A minibinder and its mutants against a MerR-type domain

The target is a bacterial protein containing a MerR-type helix-turn-helix domain, a fold known for binding DNA. The site consists of its N-terminal residues, the helix that follows them, and a second helical stretch further along the chain.

Target sequence: MFTVSGLATLASVTPDTVRHYVQIGLLQPRRNPDNGYKLFESADVHRLLFVRQAKSLGFTLNEIREILGHAQQGESPCPRVREIIHRRITENRRHLDELMTLQQRMESALVSWEAMPDSMPNGESVCHLIEEVMVPARSR

The starting design is a helical minibinder of 67 residues: SRAKAEDIANDIADKIEDLQENGLDERIKREIIAGLERLKVEAGDDPLVQMLYRELKMLLAEFLASQ

Here is the predicted structure of the unmutated complex.
């Protein structure tokens, strides 16, 4: 049997993470009859290592709970896992493209701003650099 | 048995935590290695115990590489 501390160390998570997973039903410990402490089995270690690996691939705790639910019902979770990861890859690529666009806009603005003199703030203007690069709403 | 292996593995995990918190102690390191040898023997063909052995061995190796 594993303690909360032993399980947390073995899985490289915090004790608070282990307690959170108990609270949300991802882990179901037994209680030590002598002291009431939570005790875990090897299957709980395997489950926690699975949760950690799935999180590192971008799965949410809700998605992980769903995947584990399929396995508990004797159903293959693989079709659902593939569906989720396909969606995540597409969403992640979109976020990367948005960040690249922002980076390019920032680099272009800096080239322009380095050639501009400083301005002092007043009641009508804070910084002319930002105010001069403001553009109309983008078309879609 | 699996229950015995779990108790050995939890003891190893506690000692690894001690190293992580307090730094390298050669006596504790030797105790971990001896525990891992006992765990490997206890594992036999039990896949869950084999998993415990692999994870704990990796944790020790990662700690030592960080020193």
């Amino acid at each position: 049997m594993f303690t909360v501390s032993g399980l947390a160390t073995l899985a490289s998570v915090t004790p608070d993470t282990v307690r959170h997973y108990v609270q949300i039903g991802l882990l179901q410990p037994r209680r030590n009859p002598d002291n009431g402490y939570k005790l875990f089995e090897s299957a709980d270690v395997h489950r926690l290592l699975f949760v950690r690996q799935a999180k590192s691939l971008g799965f949410t705790l809700n998605e992980i709970r769903e995947i584990l639910g399929h396995a508990q019902q004797g159903e293959s979770p693989c079709p659902r896992v593939r569906e989720i990861i396909h969606r995540r890859i597409t969403e992640n690529r979109r976020h990367l493209d948005e960040l690249m666009t922002l980076q390019q806009r920032m680099e272009s603005a800096l080239v322009s701003w380095e050639a501009m003199p400083d301005s002092m703030p007043n009641g009508e203007s804070v910084c002319h650099l930002i105010e001069e690069v403001m553009v109309p709403a983008r078309s879609r | 048995s699996r229950a015995k292996a779990e108790d050995i593995a939890n003891d190893i995990a506690d000692k690894i935590e001690d190293l992580q918190e307090n730094g390298l102690d050669e006596r504790i390191k030797r105790e971990i290695i001896a525990g891992l040898e006992r765990l490997k023997v206890e594992a036999g063909d039990d896949p869950l115990v084999q998993m415990l052995y692999r994870e704990l061995k990796m944790l020790l190796a990662e700690f030592l590489a960080s020193q």

All structures and binding effects described here come from calculation, not experiment.

The binder's first helix runs along the target's M1, F2 and T3 and on past S5, G6 and T9. Its third helix covers a largely hydrophobic surface formed by target F2, L10, V45, H46 and L49. Each mutant is made from the working design, the best sequence so far, and is compared with it.

The first mutant is D14→P/E17→A, in the binder's first helix, where D14 grazes target G6 and E17 hydrogen bonds to target S5. Predicted affinity falls, and the starting design stays. The mutant cannot be placed reliably on the target. Proline lacks the amide hydrogen a helix needs, so distortion of the backbone is a reasonable suspicion.

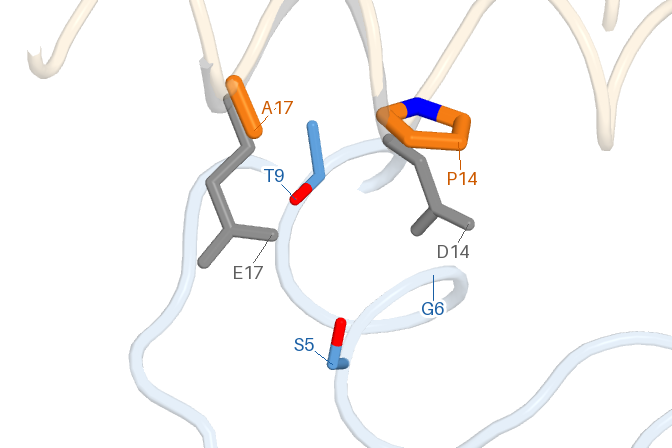
D14→P/E17→A beside target S5, G6 and T9, with old side chains in gray, new ones in orange and target residues in blue. Each close-up shows one of several predicted models, with close polar atoms joined by dashes; the text follows the consensus of the predictions, so the two can differ.

E17→A alone removes the same glutamate and its hydrogen bond to target S5. Predicted affinity rises sharply, and this becomes the working design. The alanine rests against target T9. Probably the hydrogen bond did not repay the cost of confining a long, charged side chain, and alanine also suits a helix. The result points to proline as the problem in the previous pair.

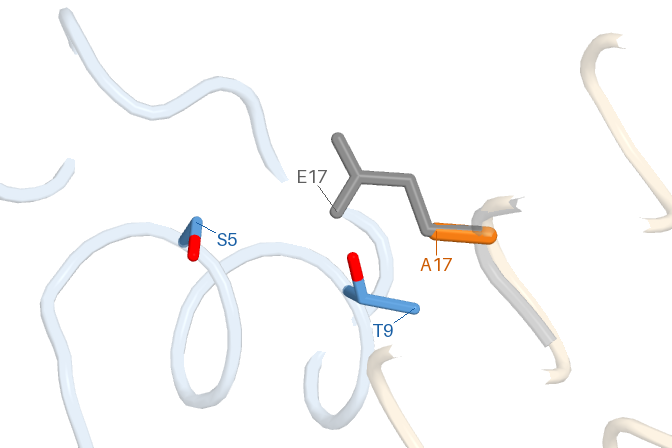
E17→A with target S5 and T9.

In the third helix, E55→R replaces a glutamate lying against target L10 and L49. The calculation favors it, and it is carried forward. Arginine keeps both contacts and adds hydrogen bonds to target S12 and the backbone of L10, which seem to outweigh the nearby positive charge of target R52. Meanwhile binder A13 reaches target L10, and A17 leaves T9.

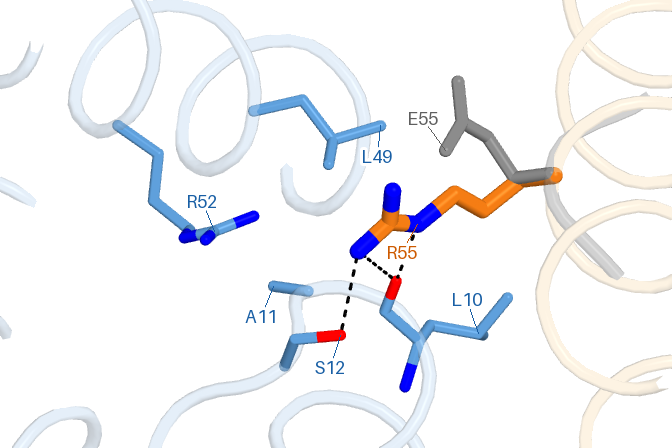
E55→R among target L10, A11, S12, L49 and R52.

E6→V/I16→Q alters two first-helix positions. Binder E6 hydrogen bonds to the backbones of target M1 and S42 and to the S42 side chain, while lying against F2 and E41; I16 only brushes target T9. The pair is strongly disfavored by the calculation. No dependable bound arrangement emerges. Valine's inability to make those hydrogen bonds is a likely cause, although the two mutations are not separated.

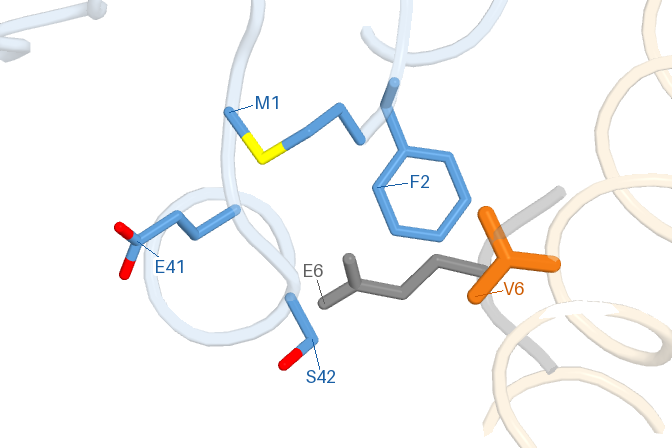
E6→V with target M1, F2, E41 and S42.

L52→G removes a third-helix side chain that sits against target F2, L10 and V45. Predicted affinity falls steeply, so leucine stays. Glycine keeps only a faint contact with L10, and binder A13 loses its contact with that target residue. The mutation presumably leaves a hole in the hydrophobic center of the interface and may loosen the helix.

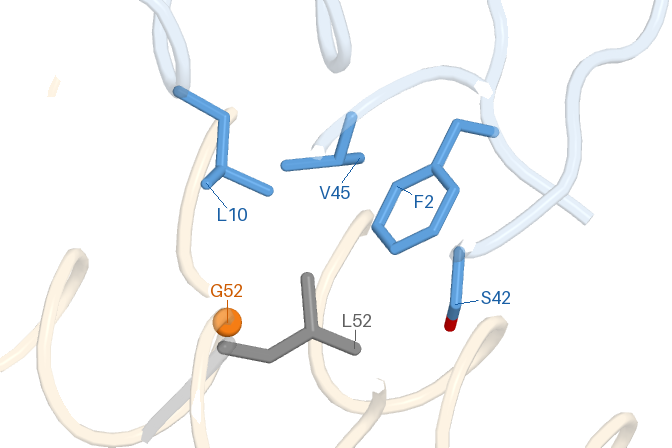
L52→G facing target F2, L10, S42 and V45.

D14→L/L52→I changes that same leucine, together with the aspartate that skims target S5 and G6. This combination is computed to be favorable, and both mutations join the working design. L14 now lies against S5, and I52 touches target S42 as well as F2, L10 and V45. Binder M51 trades target V45 for L49, and binder A17 returns to target T9. Better nonpolar fit at either mutated position could be responsible, so neither can take the credit alone.

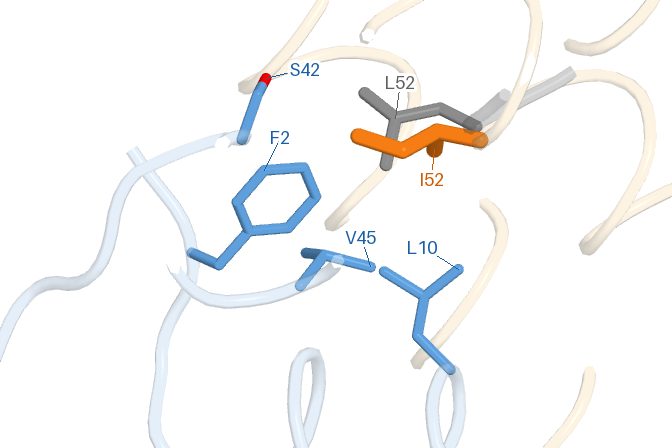
L52→I with target F2, L10, S42 and V45.

A9→Y/L14→Y puts tyrosines where binder A9 meets target F2 and L14 meets target S5. There is a large fall in predicted affinity, and the pair is set aside. The calculation finds no convincing placement for the binder. A ring may be too large for the space between position 9 and F2, but the tyrosine at 14 could also contribute.

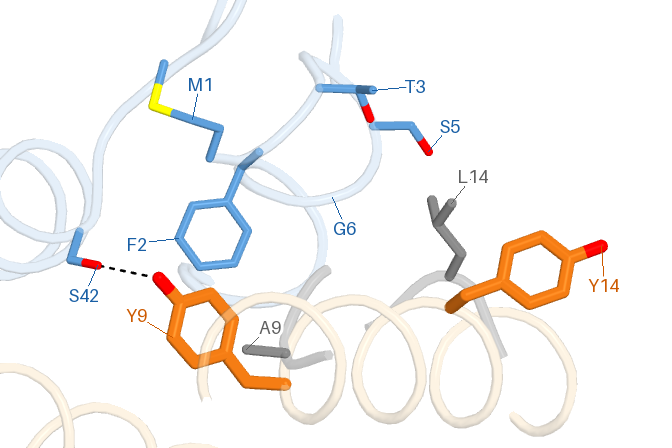
A9→Y/L14→Y near target M1, F2, T3, S5, G6 and S42.

A17→G takes away the methyl group that touches target T9. Predicted affinity is essentially unchanged, and alanine is retained. Glycine hardly reaches T9, which suggests that the earlier gain at this position came more from removing glutamate than from the alanine contact.

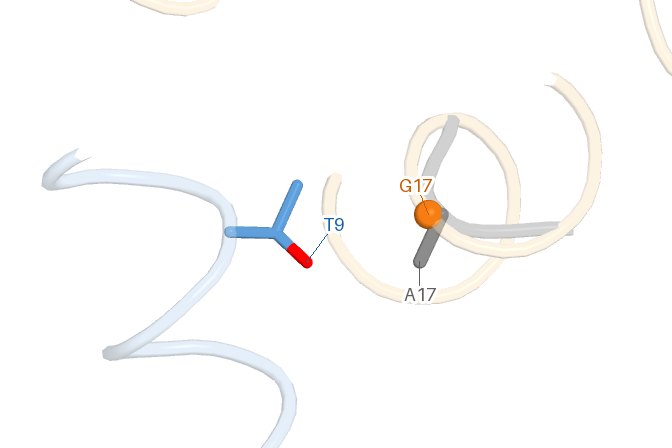
A17→G next to target T9.

In A3→W/I16→H, the old alanine has a glancing contact with target M1, and the isoleucine by now rests on target T9. The calculation has no real preference, so the working design stands. Tryptophan still only grazes M1, and histidine maintains the contact with T9, though binder A17 loses its own. Both positions appear peripheral enough to accept quite different side chains.

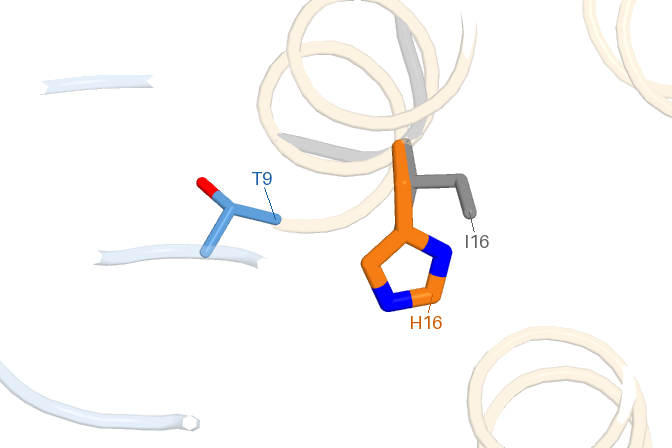
I16→H beside target T9.

E6→F/A17→T replaces the glutamate bonded to target M1 and S42, along with the alanine against target T9. It is computed to be highly unfavorable. With no trustworthy model of the complex, the reason has to be inferred from chemistry: phenylalanine cannot supply the glutamate's hydrogen bonds. Threonine, a poorer helix former than alanine, is also bulkier and may crowd T9.

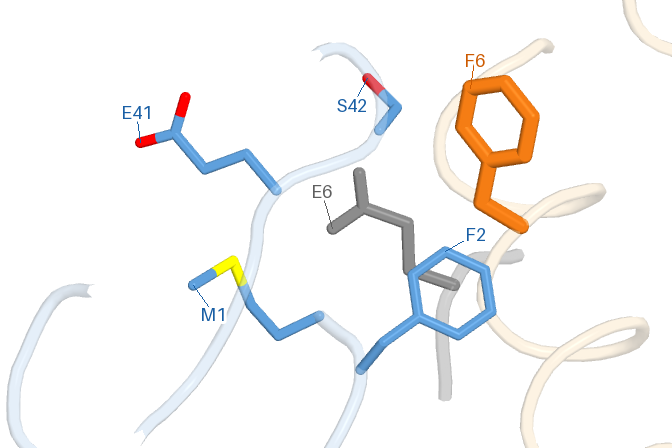
E6→F with target M1, F2, E41 and S42.

I52→F enlarges the side chain nestled among target F2, L10, S42 and V45. Predicted affinity falls, and isoleucine is kept. The ring touches the same residues, but its neighbors shift. Binder A13, L48 and M51 lose target L10, A43 and H46 respectively, while binder L14 gains G6 and R55 gains A11. The extra bulk seems to reseat both helices, so this position apparently wants filling without crowding.

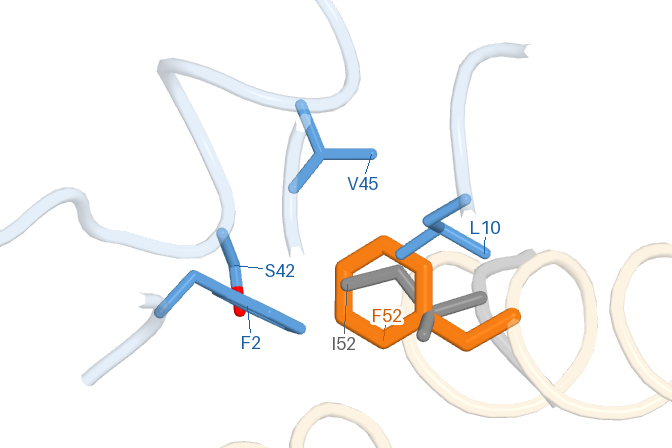
I52→F among target F2, L10, S42 and V45.

D7→N neutralizes an aspartate that hydrogen bonds to the backbone of target M1. Predicted affinity holds about level, and the mutation is not adopted. Asparagine bonds to the same backbone, so the charge itself seems to matter little here.

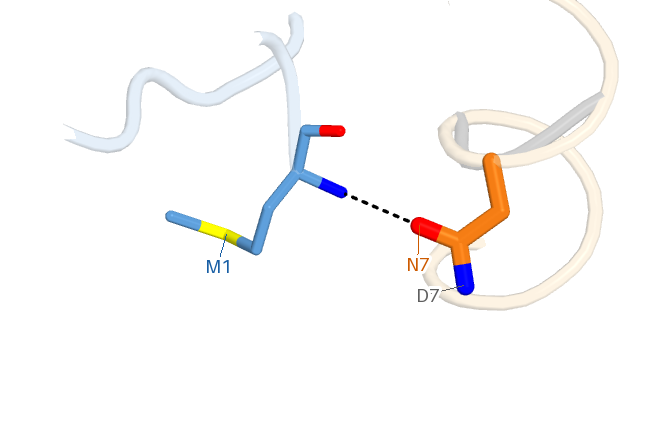
D7→N beside target M1.

R55→M replaces the arginine that bonds to target S12 and the L10 backbone and leans on L10 and L49. The calculation strongly disfavors it. Methionine touches target L10, V45 and L49 but makes neither hydrogen bond, and binder A13, I16 and L48 lose their contacts with target L10, T9 and A43. Greasy contact and relief from the charge of target R52 apparently cannot make up for the polar attachment.

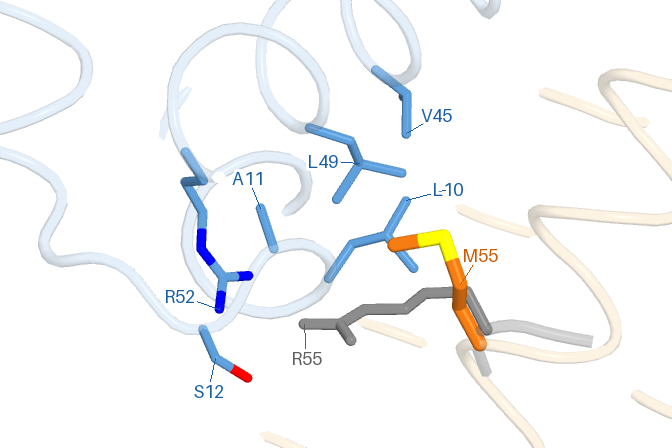
R55→M with target L10, A11, S12, V45, L49 and R52.

Near the binder's N terminus, A3→L lengthens a residue that just reaches target M1. The computed effect is neutral, and alanine remains. Leucine does make fuller contact with M1, but touching a probably mobile terminal side chain seems to be worth little.

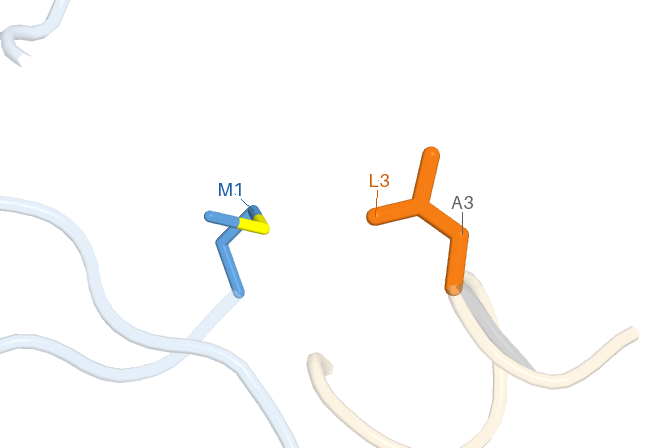
A3→L next to target M1.

L48→F changes a third-helix leucine lying across target S42, A43 and H46. This one is computed to be unfavorable and is dropped. Phenylalanine keeps S42 and H46 but loses A43, and binder R55 comes away from target L49. The flat, rigid ring probably fits this surface less well than leucine does.

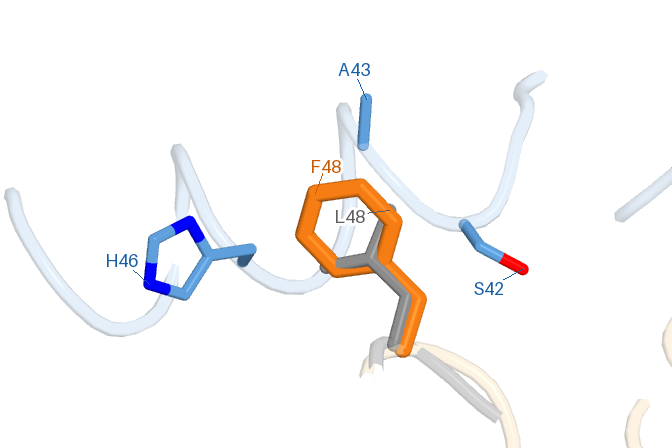
L48→F against target S42, A43 and H46.

R2→L/E6→V replaces an arginine that brushes target S42 and the glutamate that bridges target M1 and S42. Predicted affinity falls a long way. L2 makes no lasting contact with the target, while V6 touches M1 and F2 but has lost the hydrogen bonds and the contacts with E41 and S42. That loss is the likelier explanation, though again position 6 does not change alone.

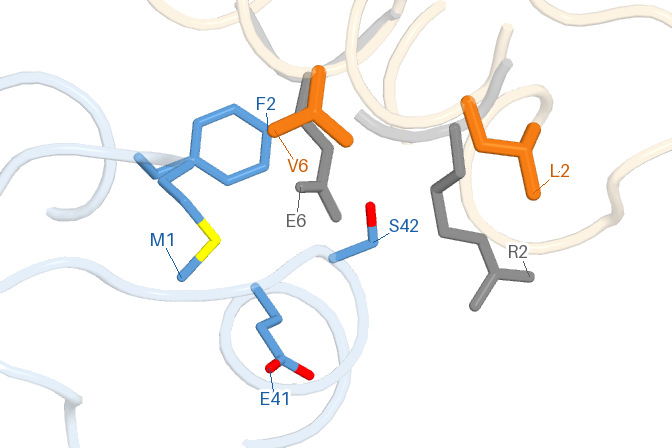
R2→L/E6→V near target M1, F2, E41 and S42.

R55→Y/L59→Q exchanges the arginine bonded to target L10 and S12, and a leucine one turn along that also touches L10. The pair is heavily disfavored by the calculation. Tyrosine retains only target L49, and binder A13 and I52 both lose L10. Q59 touches L10 and hydrogen bonds to target S12 and the backbones of T9 and L10. These new bonds seem unable to compensate for the missing arginine and the poorer enclosure of L10.

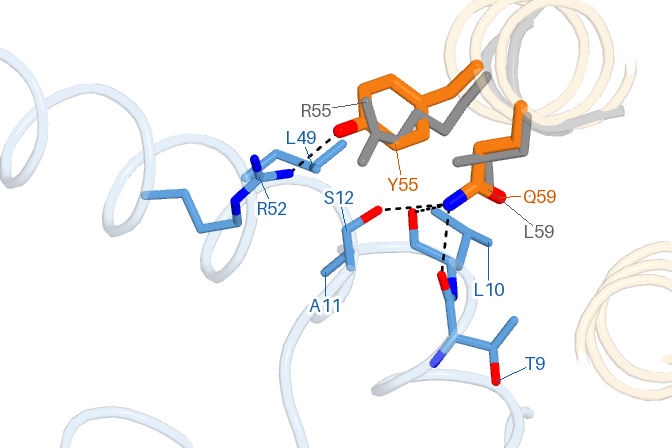
R55→Y/L59→Q with target T9, L10, A11, S12, L49 and R52.

D7→N/D25→S replaces the aspartate bonded to the backbone of target M1 and a loop aspartate with no regular target contact. Predicted affinity scarcely moves, leaving the working design as it is. Asparagine again preserves the backbone bond, and serine does not engage the target, so neither charge appears important.

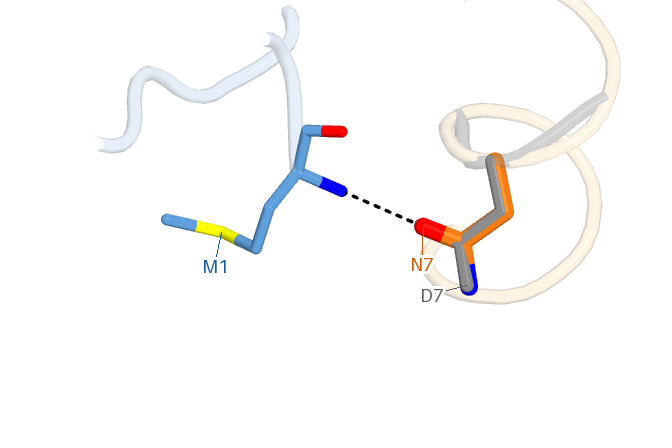
D7→N with target M1.

E6→Q/A9→L turns the glutamate linking target M1 and S42 into an amide and enlarges the alanine on target F2. Predicted affinity falls steeply, and neither mutation is kept. Glutamine preserves the bonds to S42 but loses M1, and leucine still touches F2. Binder I16 and R55 no longer lie against target T9 and L10, respectively. Either the lost carboxylate or added bulk at position 9 could account for this.

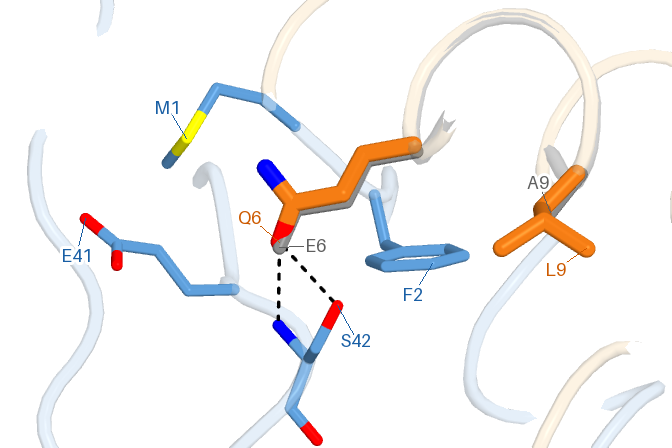
E6→Q/A9→L beside target M1, F2, E41 and S42.

The best design of the series carries D14→L/E17→A/L52→I/E55→R. Its predicted affinity is far above that of the start, and its interface is modelled with confidence.

Final sequence: SRAKAEDIANDIALKIADLQENGLDERIKREIIAGLERLKVEAGDDPLVQMIYRRLKMLLAEFLASQ

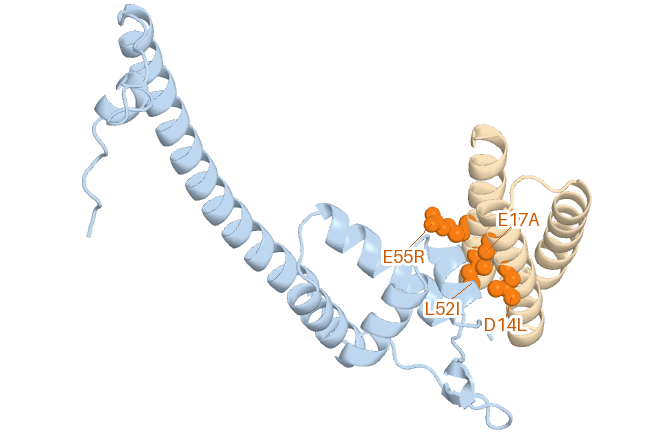
The whole final complex, with the target in pale blue, the binder in pale orange and the side chains that differ from the start as orange spheres.

On the binder's first helix, the predictions favor glutamate at position 6, bridging target M1 and S42, and a small residue at 9 against target F2. Every mutant that changes either is strongly disfavored, although each carries two mutations. Aspartate and asparagine serve about equally at 7, and positions 3 and 16 show some latitude. Position 17 does best small and uncharged. Leucine is accepted at 14, where proline is best avoided and tyrosine is suspect.

On the third helix, the predictions favor medium-sized aliphatic side chains: isoleucine or leucine at 52, among target F2, L10 and V45, and leucine at 48. Glycine at 52 and phenylalanine at either position are to be avoided. Position 55 wants arginine, which can lie along target L10 and L49 and still hydrogen bond to S12 and the L10 backbone, a combination that none of the other side chains tried there provides.